The target is the archaeal preprotein translocase subunit SecB, or possibly one domain of it, and the binder is an antibody Fv with a heavy chain (HC) and a light chain (LC).

Target sequence: MDDVKIMGRFTDHTVRRVECKRTVDEISDFRLSYNFNITKKEIENKVFNIEYTFTIEYKEDVGLVVVEGALSYKDTPKALKDLSKNWDENTVFQQRLFNLIFRNAVTMVMDLSRHLDLPAPIFFPEIRPDQLK

Starting design: VH: EVQLVESGGGLVQPGGSLRLSCAASGFSLDGLRLSWVRQAPGKGLEWVATINPDGSKIYYLDSVKGRFTISRDSSKNTLYLQMNSLRAEDTAVYYCAPGGFPNIFYWGQGTLVTVSS VL: DIQMTQSPSSLSASVGDRVTITCKASQNIIEGVAWYQQKPGKAPKTLIYLASELYTGVPSRFSGSGSGTDFTLTISSLQPEDFATYFCLQYKTNPWTFGQGTKVEIK

Here is the predicted structure of the unmutated complex.
């Protein structure tokens, strides 16, 4: 664990499905919930294959935006084995993965929500240091 | 408006118990990695506990294992820290620190726990 | 546990100065470092994550660098609102551990 270097590269990111849905005529109360879920992770031919679902929910039953995609990660066999066996301990890798997916998805999520007149989702990076006085 | 409000701190004798709460409004705690971080008066920051997004893994600081329990209640949008068998060294301000997309941490305002005879 | 050794423990500086704070990890943590600012009586605020990524809304005078074991937070031109205590955090390996802090004071 302590000696494993995870220094590989993400490749082949593909969005496979998007969904945007509005279920109410007027929006008055809602609560945003977001979820990033890994739906598949497999090692194949020195490549770590990852499938994911990124979901934004306007609760309760107001609306939904879903992005489903896939990507690959190439690294040494030792690094890939460590990622597979110790997924939850690899928080730096998880954050790199999340940043990649987020950066590729954010514009699409904003466009989809706007087209259905859903309120723009709030992404927590918007809090600036001086806004919490 | 996005807010995190910790509550449940106070003065307690050694060996006592407290339950801290962190209520979120304006956003959901569902699907987030959630942490408690503490800071003794005049000291640095110390990570206490983390629950991963699906609740399947929980991590504790060694000195609190078996005494503290982190949990969440999705229906109340609240993170909890049950603190049992409190010791003087547990005296600190306790911060709720949800970590998630894409940045790890918001921070609440903190709630003071004082363990004293 | 991974120890984060922060230096200096305190420094005095004037508005407009370039300030550099370092953290050294006892083991390789790749880029698993975040930096926080804390003012007296307030909760910490995130400045940097992944060693060098600027948190949204943080002024561009803040920057982070480093990989492996040696990490640096830089304030390119110190402003009056930057007088605070700064902490690094490693989050590569549980338990996550903080540096002891660096107090930046007005000269």

The site has three main parts: a strand running from target R31 to N35, a helical face carrying T91, V92, Q95, R96, F98, N99, F102 and R103, and a largely hydrophobic loop from I122 to E126.

Binder residues always carry HC or LC, and unprefixed residues belong to the target. Numbering is sequential along each chain and follows no antibody scheme. All structures and effects described here come from comparing computed models of the interface, and none has been measured. Each variant is made from, and compared with, the best design so far, called the reference.

## HC 52 and LC 30

What happens when CDR-H2 and CDR-L1 both receive larger side chains, through HC N52->R / LC I30->F?

The pair is predicted to impair binding severely. In the reference, HC N52 only grazes target D88, while LC I30 rests against V92. The variant cannot be placed reliably on the target, so crowding is only a guess, and neither replacement can be singled out.

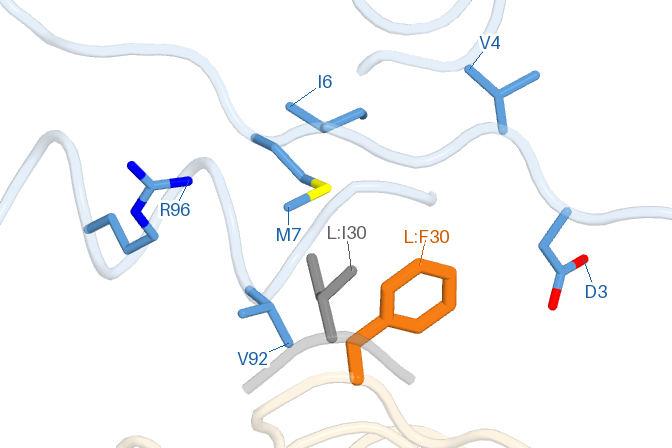
LC I30->F is shown with the old side chain in gray, the new one in orange, and target residues including V92 and R96 in blue. Each close-up shows one of several predicted models, with close polar atoms joined by dashes; the text follows the consensus of the predictions, so the two can differ.

## HC 103

How does CDR-H3 respond to HC N103->P?

This replacement is predicted to be strongly deleterious. HC N103 merely brushes target Q95, yet with proline no dependable binding arrangement emerges. Proline restricts the backbone and removes its amide hydrogen, so it may disturb the shape of the loop.

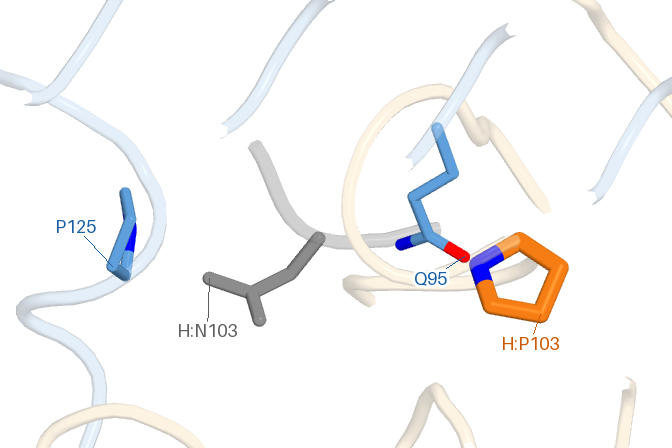
HC N103->P is laid onto the reference pose, near target Q95 and P125.

## LC 30

What does a negative charge in CDR-L1, LC I30->D, do?

It is predicted to be neutral, and the starting design remains the reference. Aspartate gives up the packing against target V92 and finds no stable partner. The binder also shifts, and HC S28 loses its contact with R31. The contacts do not explain why these losses cost so little.

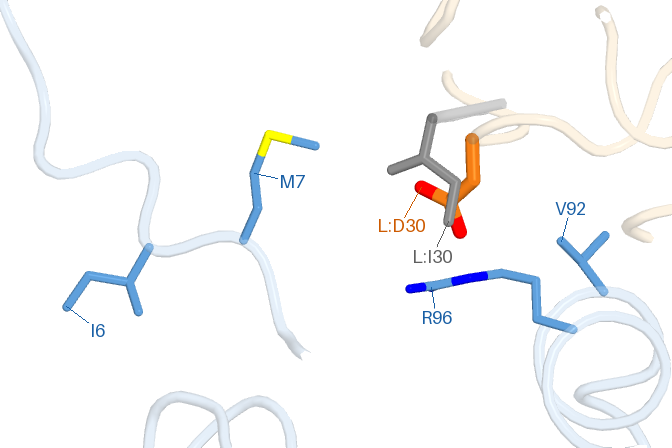
LC I30->D appears with target I6, M7, V92 and R96.

## HC 31

What follows from giving a CDR-H1 glycine a side chain, with HC G31->N?

The variant is predicted to bind better and becomes the reference. Glycine only skims target Y34 and N35, whereas asparagine packs against N35. A small amide plausibly suits this strand, where polar side chains and backbone groups lie within reach.

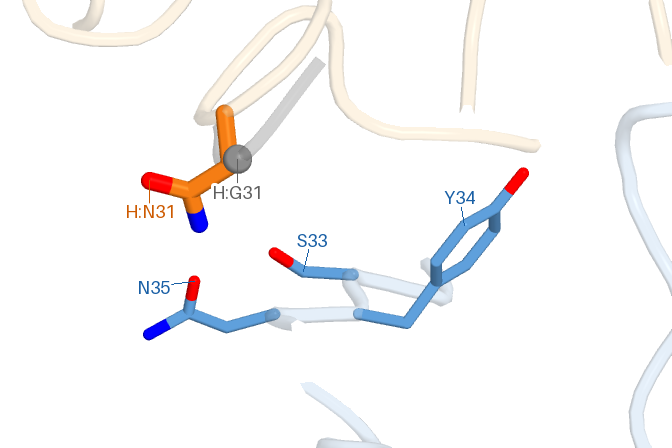
HC G31->N is shown beside target S33, Y34 and N35.

## HC 103 with HC N31 present

How does HC N103->P fare now that CDR-H1 has changed?

It is again predicted to impair binding greatly. The asparagine lightly touches target Q95 and P125, and the proline variant has no trustworthy placement. The added strand contact apparently cannot offset the effect on CDR-H3.

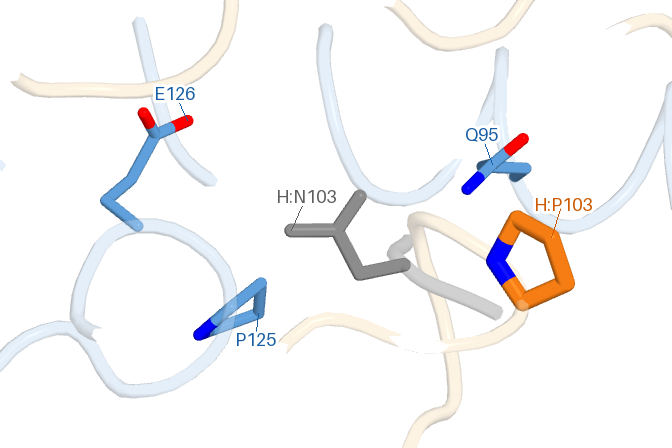
HC N103->P is overlaid on the reference pose, with target Q95, P125 and E126.

## HC 27 and HC 102

What is the effect of HC F27->W / HC P102->N, a larger ring in CDR-H1 and an amide in CDR-H3?

Predicted binding is essentially unchanged, so the reference stays. HC 27 moves from target F124 to F123, which framework HC V2 now also contacts. HC 102 trades packing on F98 for packing on Q95 and a hydrogen bond to the T91 backbone. The new contacts may simply be worth about as much as the old.

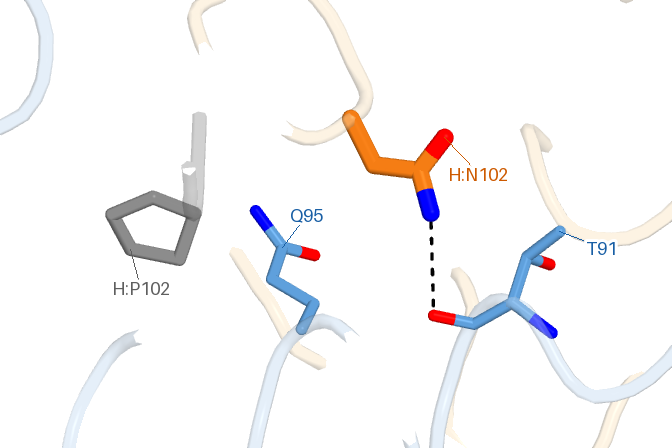
HC P102->N is shown near target T91 and Q95, with the old binder laid onto the new pose.

## HC 100 and LC 31

How does binding respond to HC G100->L / LC E31->T, in CDR-H3 and CDR-L1?

The pair is predicted to be beneficial, and both replacements are carried forward. HC G100 has no lasting contact, but leucine reaches target F98, F124 and P125, hydrophobic partners on both the helix and the loop. Further packing appears between HC P98 and F124, HC I104 and P125, and LC Y49 and N99.

LC E31, which forms a salt bridge with R96 in the starting design, by now only grazes V92 and R96, and threonine just brushes V92. Leucine is therefore the likelier contributor, although it is not tested alone.

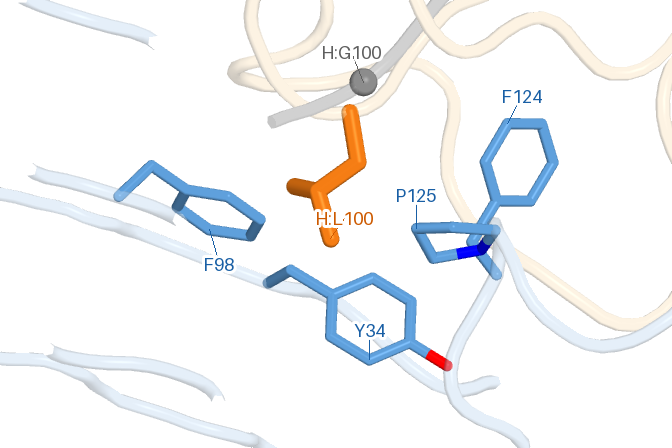
HC G100->L is shown among target Y34, F98, F124 and P125.

## HC 103 and LC 50

What about HC N103->T / LC L50->W, which puts a branched residue in CDR-H3 and an indole in CDR-L2?

This variant is predicted to bind far worse. In the reference, LC L50 lies against target Q95 and R96, and HC N103 hardly reaches Q95. The variant's position is too uncertain to read contacts from. Tryptophan might crowd the helix, threonine might reshape CDR-H3, or both.

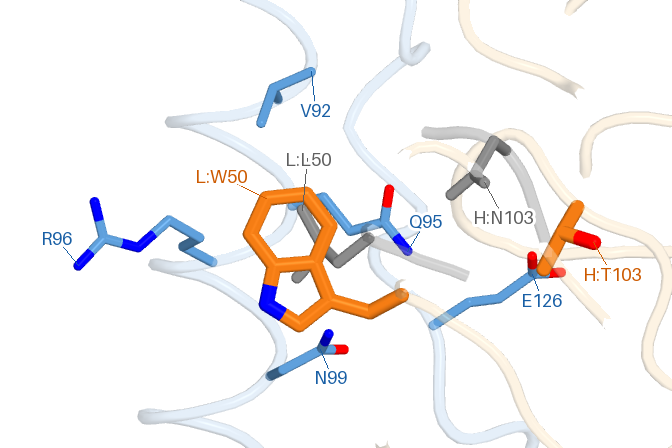
HC N103->T / LC L50->W appears with target V92, Q95, R96, N99 and E126.

## HC 33

Does exchanging a charge for an aromatic ring in CDR-H1, HC R33->W, matter?

The exchange is predicted to be neutral and is not kept. HC R33 hydrogen-bonds to target Q94 in the starting design but has no steady partner in the current reference. Tryptophan finds none either, which probably explains the indifference, though HC F101 gains packing on Q95.

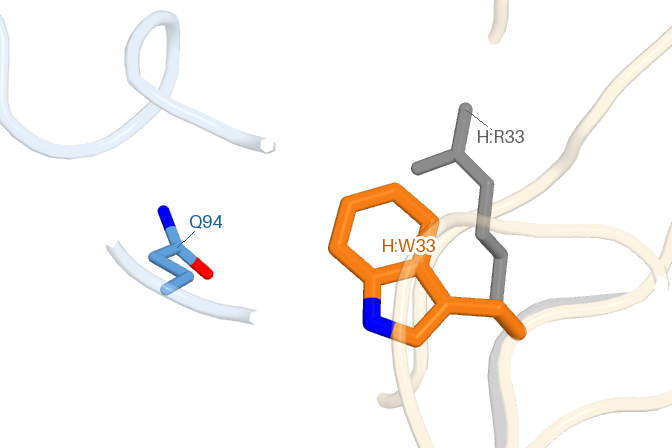
HC R33->W is shown with target Q94.

## HC 27 and HC 98

What happens when the tryptophan at HC 27 comes with a different CDR-H3 replacement, in HC F27->W / HC P98->M?

Binding is predicted to stay about the same, and the reference stands. Both original residues pack against target F124. Tryptophan only skims R31, L32 and F123, methionine holds no contact, and HC I104 leaves P125. New packing between HC N77 and R31 may compensate in part.

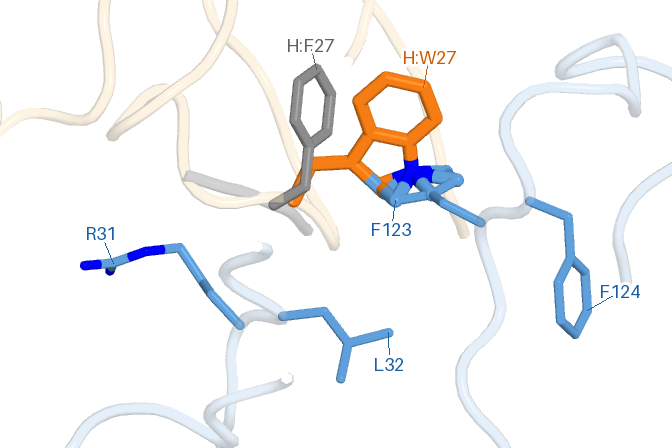
HC F27->W is shown near target R31, L32, F123 and F124.

## HC 100 and LC 50

How do other hydrophobic residues compare with two interface leucines, in HC L100->I / LC L50->F?

The combination is predicted to be highly deleterious. HC L100 packs against target F98, F124 and P125, and LC L50 against Q95 and R96, but the variant yields no reliable complex. Since both sites stay hydrophobic, shape probably matters at one or both: isoleucine branches closer to the backbone, and phenylalanine is larger and flatter.

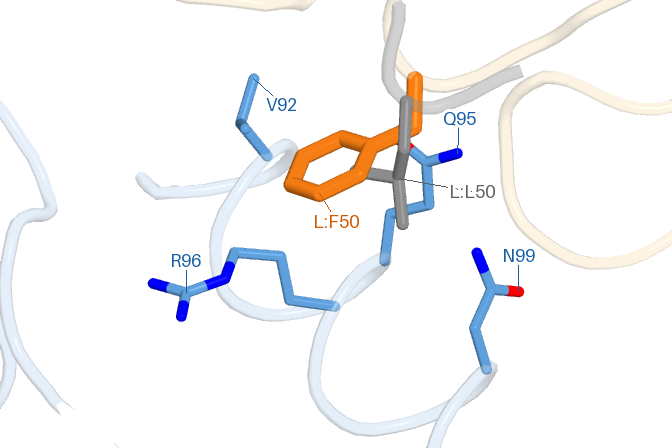
LC L50->F appears with target V92, Q95, R96 and N99.

## HC 31 revisited

With leucine now in CDR-H3, what does the reversal HC N31->G do?

It is predicted to impair binding, so asparagine stays. In the reference, HC N31 hydrogen-bonds to the backbone of target Y34 and packs against N35, whereas glycine scarcely touches either. Farther away, HC I104 loses its packing on P125, and LC Y55 its hydrogen bond to that residue's backbone. Single replacements in both directions thus favor asparagine.

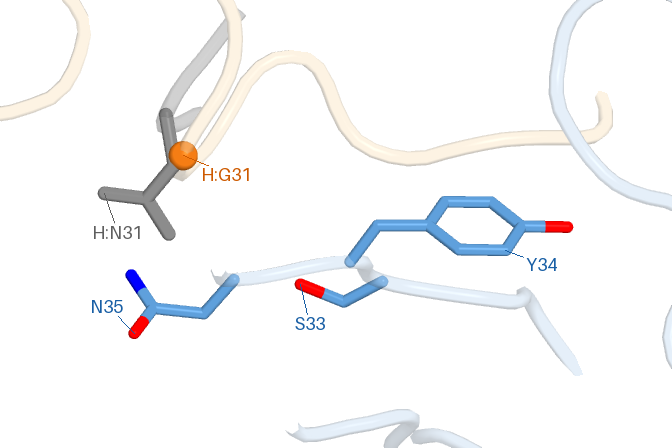
HC N31->G is shown beside target S33, Y34 and N35.

## HC 104 and LC 50

What comes of two conservative replacements in CDR-H3 and CDR-L2, HC I104->V / LC L50->I?

The variant is predicted to bind worse. Valine, one carbon smaller, loses the contact with target P125, while LC I50 still packs against Q95 and R96. Elsewhere, LC K92 leaves V92 and LC I30 meets K5. The shorter reach at HC 104 is a plausible cause, but the two replacements cannot be separated.

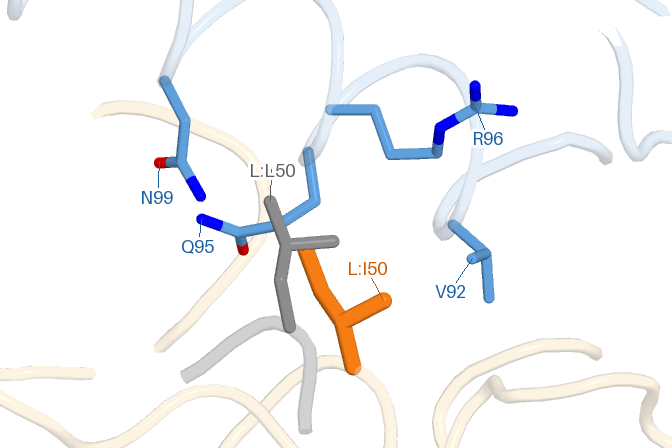
LC L50->I is shown near target V92, Q95, R96 and N99.

## HC 103 with HC L100 present

How does HC N103->P behave in a CDR-H3 that now carries HC L100?

Once more, it is predicted to bind much worse. Proline loses the faint contact with target Q95, and the binder shifts. HC F101 gains N99 and F102, and HC F105 gains P125, but HC F27 and HC P98 leave F124, and HC L100 leaves F98. Such widespread change supports the inference that HC 103 influences how the whole loop sits.

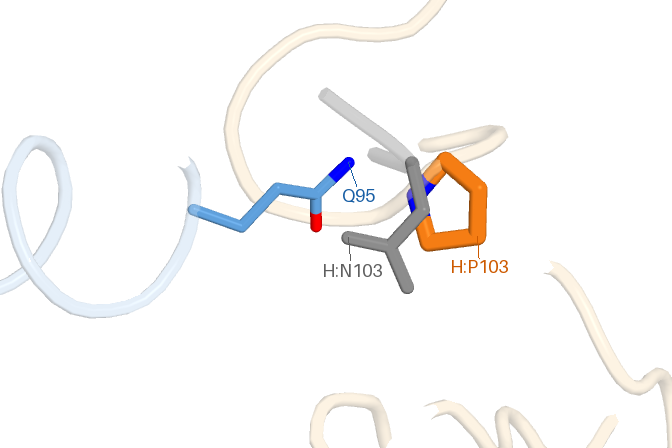
HC N103->P is shown with target Q95.

## HC 27 and LC 55

What if CDR-H1 and CDR-L2 each exchange a ring for a smaller side chain, through HC F27->L / LC Y55->N?

The pair is predicted to improve binding and enters the reference. HC 27 moves from target F124 to Y34, whose ring is a reasonable partner for leucine. LC Y55 packs against P125 and E126 and hydrogen-bonds to the P125 backbone, and asparagine retains none of this. As the binder shifts, HC P98 and HC L100 also leave F124, and HC I104 leaves P125. These changes are mostly losses and do not explain the gain.

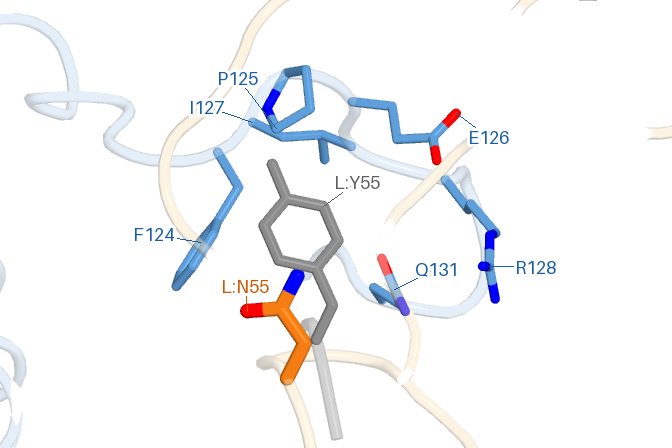
LC Y55->N appears with target residues including F124, P125 and E126.

## HC 105 and LC 91

What results from HC F105->Y / LC Y91->M, adding a hydroxyl in CDR-H3 and a flexible side chain in CDR-L3?

This variant is predicted to bind better and becomes the reference. HC 105 only brushes target P125 with either ring. LC Y91 packs against Q95 and makes a backbone hydrogen bond to T91, whereas LC M91 makes its backbone bond to Q95.

The binder shifts again. HC N31 regains its bond to the Y34 backbone, HC L100 packs against Y34 and HC P102 against F98, while HC F101 leaves Q94 and HC N103 loses a hydrogen bond to Q95. The benefit may come from this reseating, and neither replacement can take sole credit.

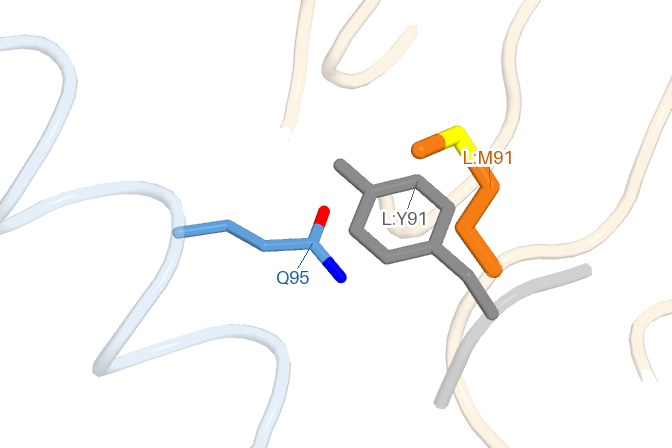
LC Y91->M is shown with target Q95.

## The resulting design

This last variant is the best overall and is predicted to bind far better than the starting design, with a confidently modelled interface. It carries HC F27->L / HC G31->N / HC G100->L / HC F105->Y / LC E31->T / LC Y55->N / LC Y91->M.

Final design: VH: EVQLVESGGGLVQPGGSLRLSCAASGLSLDNLRLSWVRQAPGKGLEWVATINPDGSKIYYLDSVKGRFTISRDSSKNTLYLQMNSLRAEDTAVYYCAPGLFPNIYYWGQGTLVTVSS VL: DIQMTQSPSSLSASVGDRVTITCKASQNIITGVAWYQQKPGKAPKTLIYLASELNTGVPSRFSGSGSGTDFTLTISSLQPEDFATYFCLQMKTNPWTFGQGTKVEIK

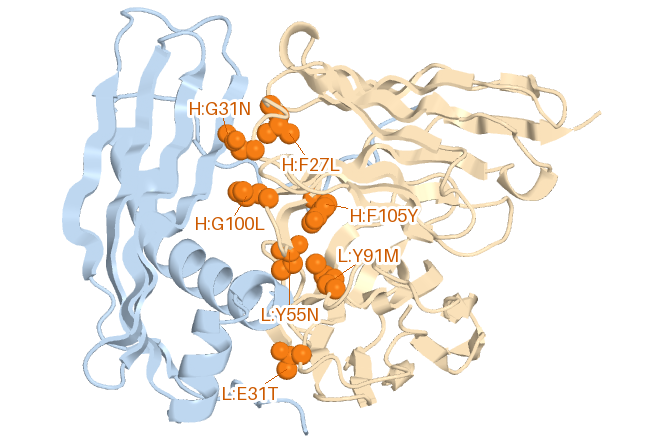
The whole final complex shows the target in pale blue, the binder in pale orange, and side chains that differ from the start as orange spheres.

## What this target wants

Along the target strand, the predictions favor backbone pairing of HC G26 and HC S28 with L32, and leucines at HC 27 and HC 32 against Y34. Asparagine at HC 31, bonding to the Y34 backbone and packing against N35, is the one gain isolated by single replacements.

In the center, they favor hydrophobic and aromatic CDR-H3 side chains: HC L100 on Y34 and F98, HC F101 on Q95, HC P102 on Q95 and F98, HC I104 on F102 and P125, and HC Y106 on F123 and P125. The more polar part of the helix takes a medium-sized aliphatic residue at LC 50, hydrogen bonds from LC Y49 to N99 and R103, and a salt bridge from LC E53 to R103, though these last two binder positions are never varied.

The predictions argue most clearly against proline at HC 103, and also against glycine at HC 31. Large rings at LC 50 look risky, as do isoleucine there or at HC 100, threonine at HC 103 and valine at HC 104, but each of these is seen only alongside another replacement.